The target is a helix-turn-helix domain-containing protein from Providencia, possibly just one domain of it: MLRNNKNLGLHLKKTSTLKHISANEMAELLYIPTEYYLSYENGEKTIYADHLFHISKILNVDIRQLINTYLE

The starting design is a 91-residue minibinder: MKKLEKKLKKKLKKEMERKVEKFKNEIREAKKRGEPVDPTSDEYQDGRTHISYVFLKENLEEVLKHPDIMKEVVKEVREEAIEELVKEVNQ

The predicted pose of the binder on its target:
Amino acid sequence: MLRNNKNLGLHLKKTSTLKHISANEMAELLYIPTEYYLSYENGEKTIYADHLFHISKILNVDIRQLINTYLE
Amino acid sequence: MKKLEKKLKKKLKKEMERKVEKFKNEIREAKKRGEPVDPTSDEYQDGRTHISYVFLKENLEEVLKHPDIMKEVVKEVREEAIEELVKEVNQ
Repeated sequence: MLRNNKNLGLHLKKTSTLKHISANEMAELLYIPTEYYLSYENGEKTIYADHLFHISKILNVDIRQLINTYLE
Repeated sequence: MKKLEKKLKKKLKKEMERKVEKFKNEIREAKKRGEPVDPTSDEYQDGRTHISYVFLKENLEEVLKHPDIMKEVVKEVREEAIEELVKEVNQ
């Protein structure tokens, strides 16, 4: 599961960077502390699946891509 | 159409509950062996959340057609599973 967390976390970091959305902004939009969101990007925690729905909306990406990235 | 959505949610939630129950049973067996178990720990939450991704992958058509229902299902099953295990550990 650590590999899965790192796959998705890295993908989110790359995507948010390309879209010019900071980790602080992502955390604010998810209503969680920035430190907690950084744990997602760093692959330290498994992203709650309900948070993934909101992340996909924020980043304007297909949630199926995120699910598949996690499960690679 | 609200009635159809309620039926769909109930079906999907029951499907996911079956997947989570096997995980919860492993935790209960560990507790019976005297192992230190914290069902709110990152390790157990990560394992339970991984089950959610497997469930979503198996149901991608419904994820697209009914994203709000699927979001509710994964959130509710997570919250309920945590509540149940916390009660059992604290007994």

The site is mostly helical. It includes the target's L8, A49, L52, F53, I67, Y70 and L71, the charged D50 and R64, and loop residues M1 and E44 to Y48. The binder meets it with helices 2, 3 and 4, and all edits are on the binder. Every structure and change in binding described here is a prediction, not a measurement.

## Trial 1: along helix 2

What does D42E+H50E+Y53F do? The variant ranks far lower than the starting design. E42 keeps the salt bridge to the target's K45, but E50 gives up histidine's packing on target M1 and Y70 and its hydrogen bond to Y70. F53 stays in the target's hydrophobic patch, without the hydroxyl that bonds to the backbone of target I47. Either loss could matter.

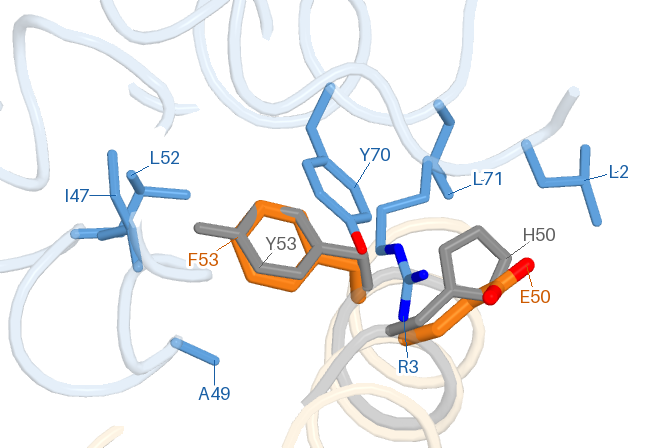
Y53F and H50E near target R3, I47, L52 and Y70, with old side chains gray, new ones orange and target residues blue. Throughout, dashed lines are the polar contacts of just the one model drawn; the discussion ignores those that don't recur across predictions.

## Trial 2: beside target A49

How does S52L+V74H fare? It is expected to be a much weaker binder. The new leucine gains contact with the target's A49, but histidine in helix 4 loses valine's packing on target A49 and D50. A larger, polar ring may fit poorly where a compact hydrophobic group sat.

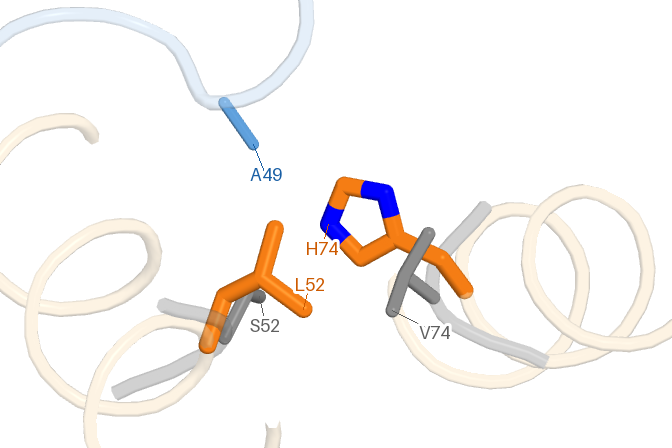
V74H and S52L beside target A49, with the old binder laid onto the new pose.

## Trial 3: from helix 2 into helix 3

What comes of K57Y+L60G? The design ranks much lower. Y57 lies against the target's R64, I67 and N68, but lysine's hydrogen bond to N68 and contact with target L71 are gone. Glycine leaves almost nothing to cover target R64, and its flexibility may also loosen helix 3.

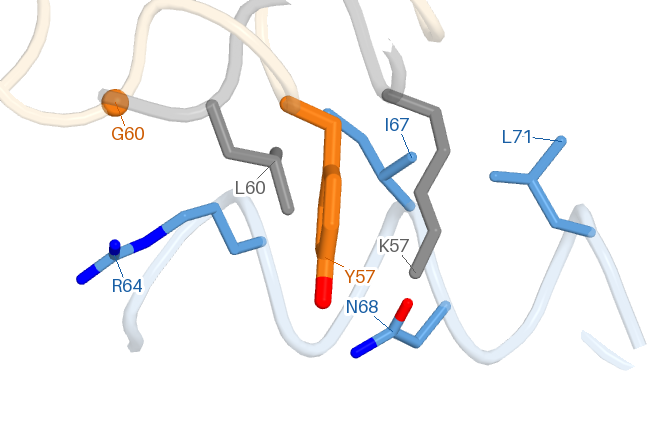
K57Y and L60G with target R64, I67, N68 and L71.

## Trial 4: helices 2 and 4

Where does K57M+V74I land? It ranks far below the starting design, and no reliable bound structure emerges. Methionine cannot replace lysine's hydrogen bond to target N68, and isoleucine adds bulk where valine meets target A49 and D50. Without a trustworthy pose, both explanations are guesses.

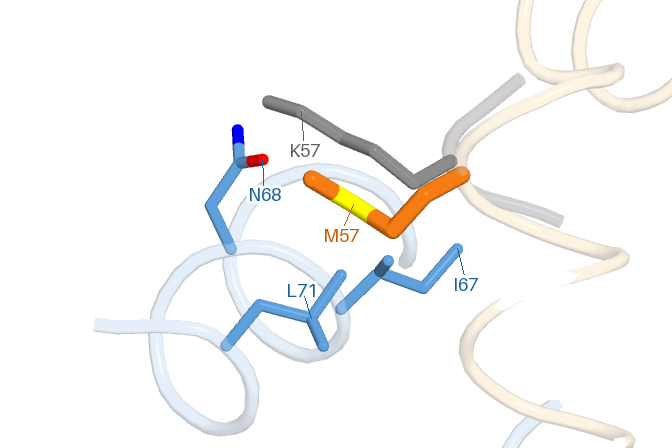
K57M near target I67, N68 and L71, with the variant laid onto the earlier design's pose.

## Trial 5: two rings in helix 2

What happens with H50I+Y53L? A much weaker binder is expected, and its position on the target is uncertain. Both original rings pack on the target's Y70, and each makes a hydrogen bond. Branched aliphatic side chains offer neither flat faces nor polar groups, which may explain the drop.

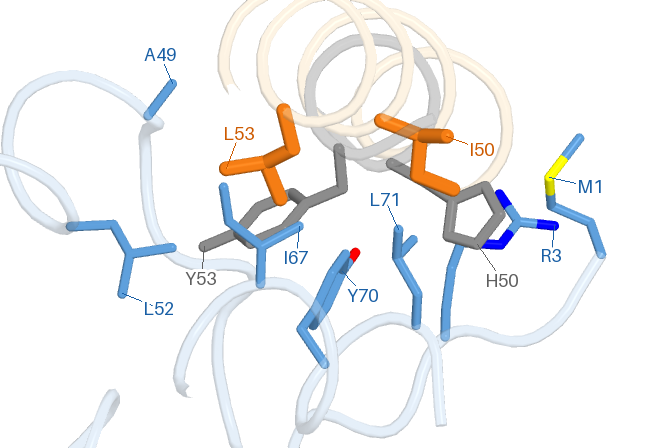
Y53L and H50I near target M1, L52, Y70 and L71.

## Trial 6: positions 42, 53 and 56

How does D42K+Y53F+L56I compare? It ranks far lower, with no dependable pose. K42 puts a positive charge where aspartate pairs with the target's K45, so repulsion is plausible. The variant also removes the tyrosine hydroxyl and reshapes the side chain resting on target F53 and I67.

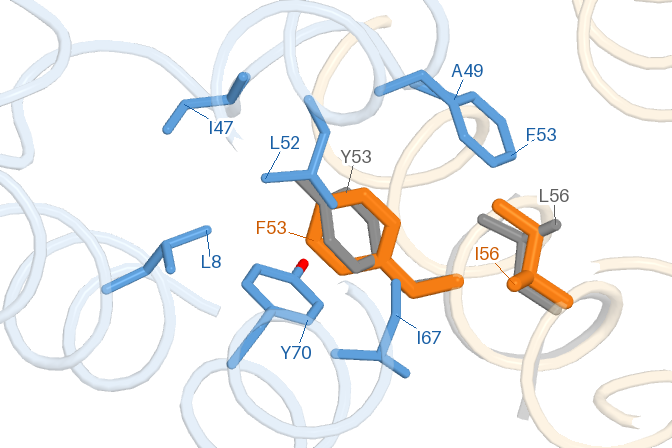
Y53F and L56I near target I47, L52, F53 and I67.

## Trial 7: positions 46 and 52

What is the effect of D46S+S52W? The result is expected to be a far weaker binder, and the complex cannot be modelled with confidence. D46 originally hydrogen-bonds to the target's T46, which serine may not reach. Tryptophan could also be too bulky for the spot where serine just grazes target A49.

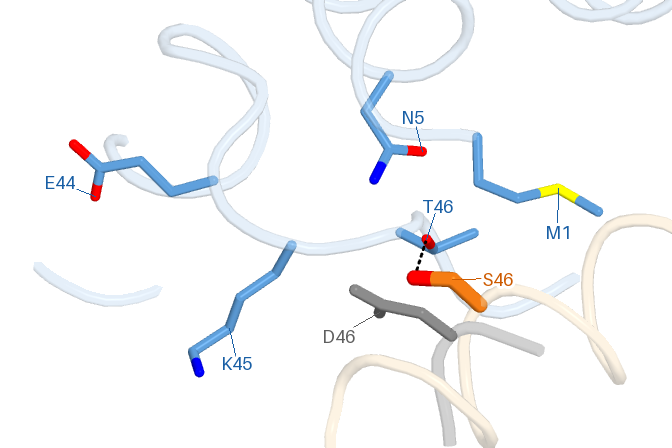
D46S near target N5, K45 and T46.

## Trial 8: positions 47 and 60

What does G47K+L60M bring? This design ranks higher than the start and becomes the best design so far. K47 reaches the target's M1, where glycine makes no lasting contact. M60 keeps leucine's packing on target R64 and extends to I67, while the binder's V63 picks up target I63. Flexible methionine may fit this surface better, and replacing glycine may steady helix 2. Both edits carry forward, their separate shares unknown.

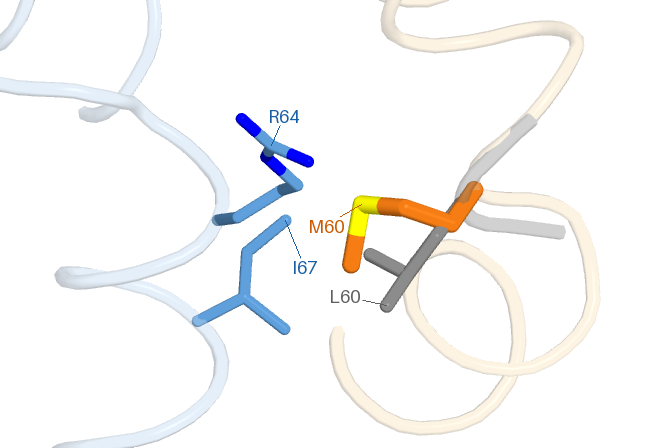
L60M with target R64 and I67.

## Trial 9: positions 57 and 67

How does K57S+P67W turn out? It ranks far below the best design so far. Tryptophan in helix 4 keeps proline's contact with target F53 and adds the target's S56, K57 and I63. Serine, however, loses the hydrogen bond to target N68 and only brushes L71. Wider contact does not rescue the pair, and losing proline may itself alter the helix.

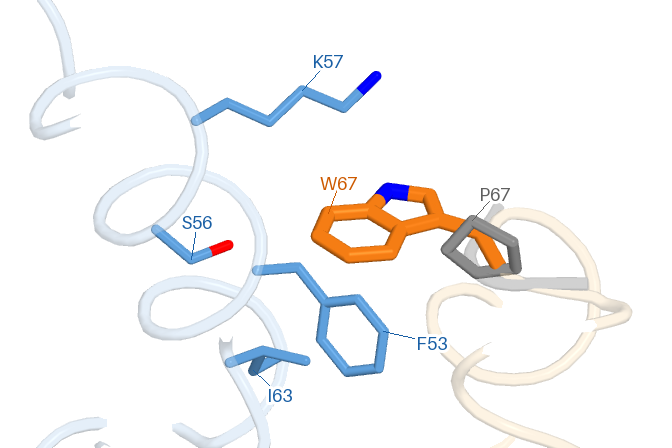
P67W with target F53, S56, K57 and I63.

## Trial 10: positions 53 and 70

What follows from Y53F+M70R? The variant is expected to be a much weaker binder. R70 still touches the target's F53 and gains a salt bridge to target D50. But the new phenylalanine loses target L8, I47 and L71, along with the backbone hydrogen bond. The binder's V63 also loses its contacts, suggesting a poorer overall fit.

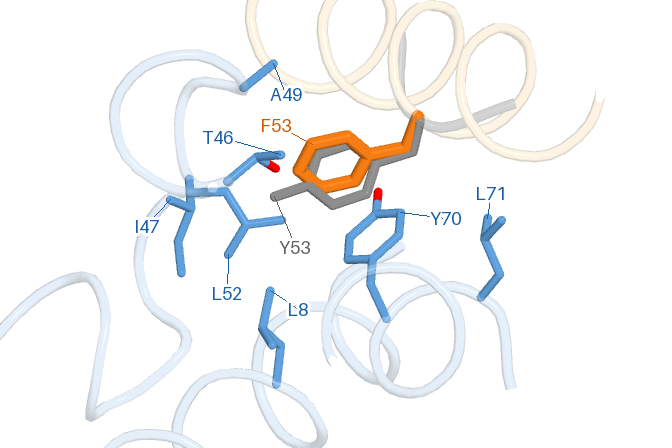
Y53F with target L8, I47, L52, Y70 and L71.

## Trial 11: helices 2 and 3

How does Y53K+L56I+L64R do? It ranks much lower, and the prediction settles on no convincing pose. Lysine would bring a charge into the hydrophobic patch around target L8, L52 and L71. The new arginine would face the target's own R64, which leucine packs against. Both look unfavorable, though the isoleucine could contribute too.

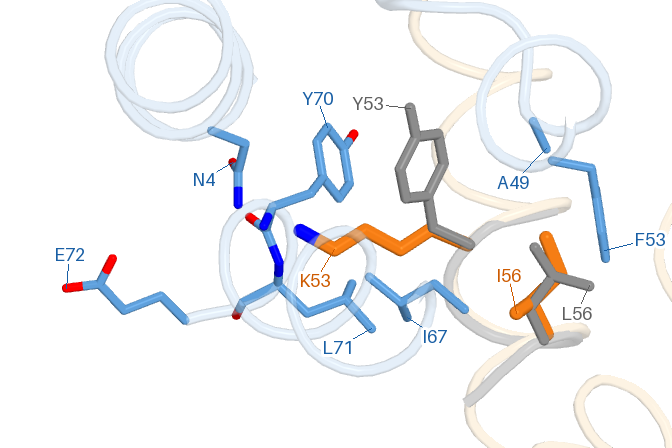
Y53K and L56I near target F53, I67, Y70 and L71, with the variant laid onto the earlier design's pose.

## Trial 12: a ring and two lysines

What does Y53F+K71G+K75E change? It makes for a much lower rank. Glycine removes most of the packing that the binder's K71 has on target D50, F53 and H54, and E75 brings a negative charge close to D50. The new phenylalanine keeps most hydrophobic contacts but cannot bond to the backbone of target I47. Any of the three could be costly.

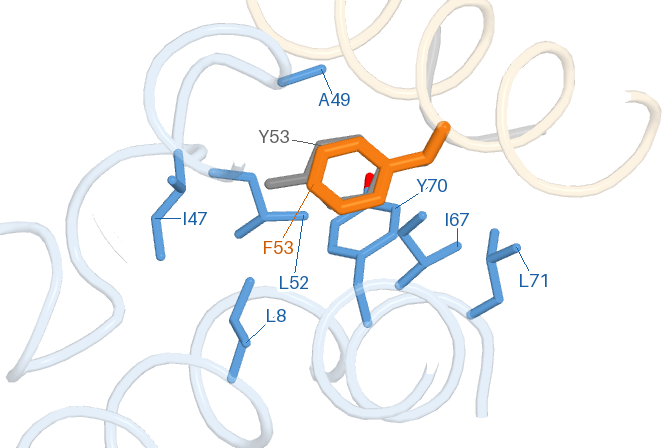
Y53F with target L8, I47, I67 and Y70.

## Trial 13: positions 46, 47 and 71

Where does D46A+K47M+K71R rank? It is about level with the best design so far and is not carried forward. Arginine keeps lysine's charge and its contacts with target D50, F53 and H54. A46 gives up the hydrogen bonds to target T46 and touches target M1, which M47 no longer holds. Those bonds seem dispensable in this combination.

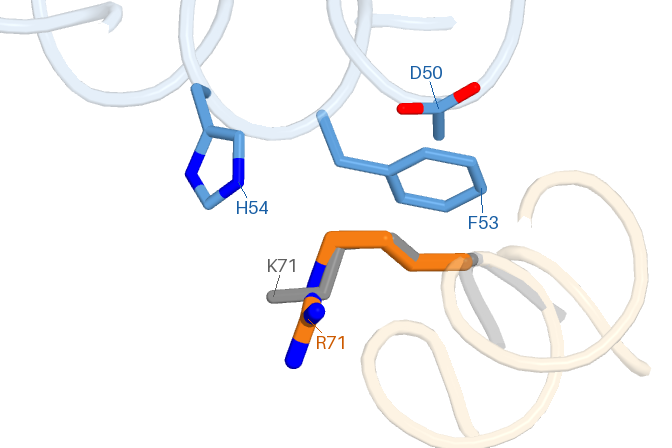
K71R with target D50, F53 and H54.

## Trial 14: positions 47 and 75

What happens with K47F+K75N? A far weaker binder is expected. F47 loses the contact with target M1, although a similar loss is tolerated in trial 13. N75 hydrogen-bonds to target D50 but removes a positive charge beside it, and the binder's K71 loses target H54. The missing charge may matter, but the contacts do not clearly explain so large a drop.

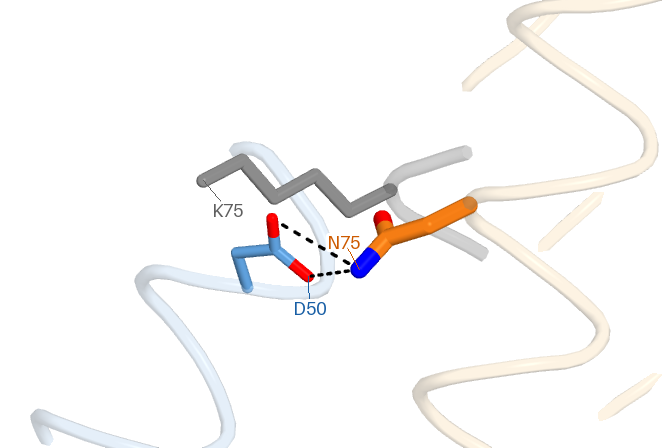
K75N beside target D50.

## Trial 15: helices 3 and 4

How does V63M+L64V+R78W fare? It falls far down the ranking. M63 adds contacts with target R64 and I67, and V64 still meets R64. W78, though, loses both arginine's salt bridge to target D50 and its packing on target Y48. That is the most evident cost, although the helix 3 edits may also shift the fit.

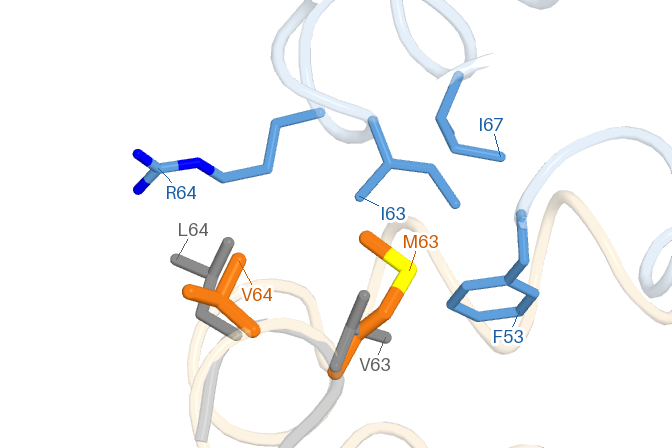
V63M and L64V with target F53, I63, R64 and I67.

## Trial 16: positions 53 and 60

What does Y53M+M60F do? It ranks about the same, so the best design so far stays. M53 loses target L8 and the bond to the I47 backbone, but packs on target A49, L52, I67, Y70 and L71. F60 keeps target R64 and I67 and adds N68. Methionine may adapt to the patch, or the new ring may offset a loss. Either way, tyrosine is not indispensable here.

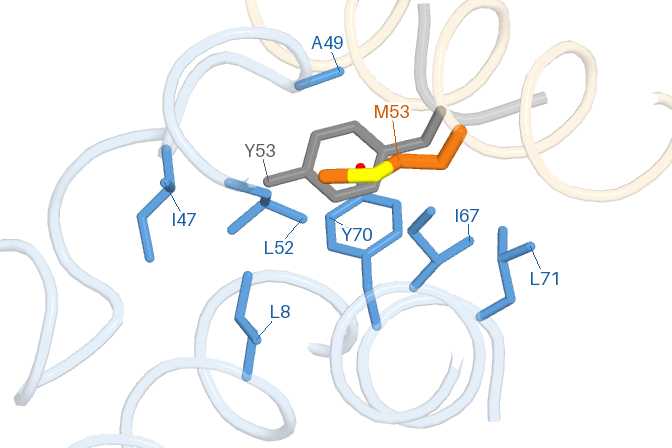
Y53M with target A49, L52, I67, Y70 and L71.

## Trial 17: positions 2, 45 and 46

What comes of K2N+Q45N+D46A? The variant is expected to be a stronger binder, and all three edits enter the best design so far. Position 2, in a loop, has no lasting target contact before or after. N45 loses glutamine's hydrogen bond to target Y48, and A46 trades the bonds to target T46 for packing on M1. The contacts do not readily explain the gain. Alanine may favor the helix or spare the cost of burying a charge, but it is never tested alone.

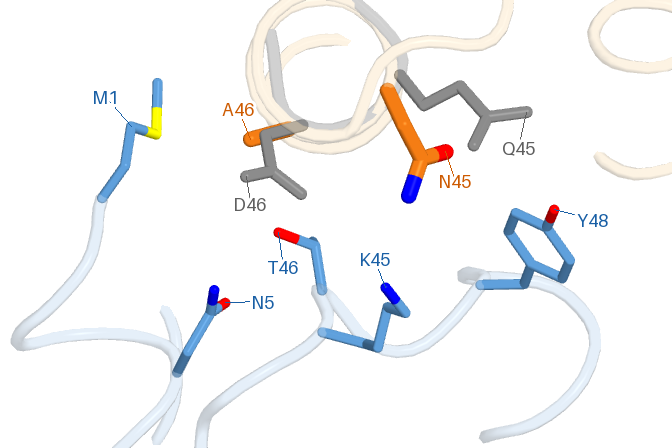
D46A and Q45N with target M1, T46 and Y48.

## Trial 18: facing the target's loop

How does A46Q+T49W compare? It ranks far lower. Q46 exchanges packing on target M1 for a hydrogen bond to target N5, and W49 adds target A49 to threonine's contacts with T46 and Y48. Meanwhile the binder's Y53 loses target A49 and L71, and its L56 loses target F53. The bulky ring may be pushing helix 2 out of place.

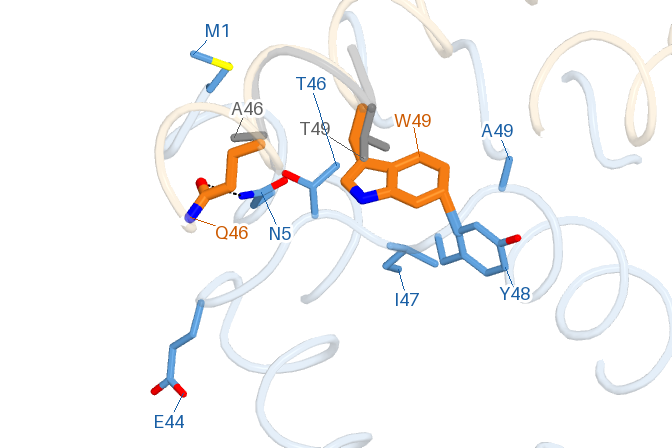
T49W and A46Q with target M1, N5, T46, Y48 and A49.

## Trial 19: two basic residues

What is the result of K57M+R78Y? The pair is expected to give a much weaker binder. M57 touches target I67, but the hydrogen bond to target N68 and the contact with L71 disappear. Y78 keeps the packing on target Y48 without the salt bridge to D50. Packing alone does not seem to replace these polar links, though their separate costs are unknown.

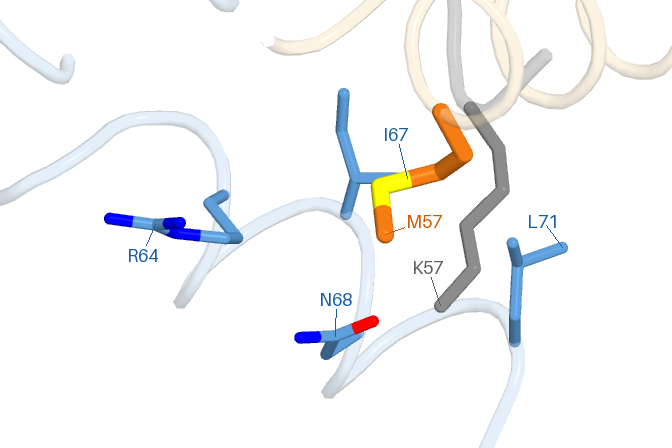
K57M with target R64, I67, N68 and L71.

## The resulting design

The best design overall comes from trial 17, carries K2N+Q45N+D46A+G47K+L60M, and ranks higher than the start with a confidently predicted interface: MNKLEKKLKKKLKKEMERKVEKFKNEIREAKKRGEPVDPTSDEYNAKRTHISYVFLKENMEEVLKHPDIMKEVVKEVREEAIEELVKEVNQ

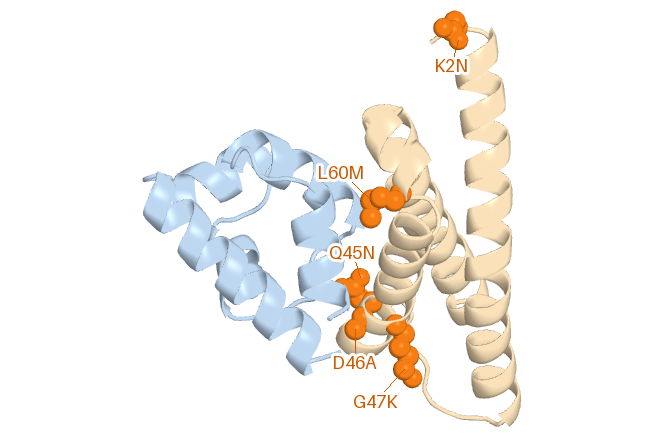
The whole final complex, with the target pale blue, the binder pale orange and side chains that differ from the start as orange spheres.

## What the target wants

The predictions favor a hydrophobic center with well-placed polar groups around it, though every trial combines edits, so preferences at single positions are inferences. The binder's Y53 fills the patch formed by target L8, A49, L52, Y70 and L71 and bonds to the backbone of I47. Methionine there holds level when paired with M60F, whereas every variant with phenylalanine, leucine or lysine ranks far lower. The binder's L56, V63, P67 and M70 cover target F53, and methionine at binder position 60 appears to suit target R64 and I67.

Around that center, the favored binder keeps an acid at 42 for target K45, histidine at 50 for target Y70, and lysine at 57 for target N68. Its K71, K75 and R78 surround target D50 with positive charge, and arginine appears acceptable at 71. Small side chains seem to suit binder positions 46, 49, 52 and 74.

The predictions argue against placing like charges near target K45, D50 or R64, cutting packing residues back to glycine, and adding bulky rings beside target A49. Extra contacts alone are a poor guide, since several variants gain them and still rank far lower.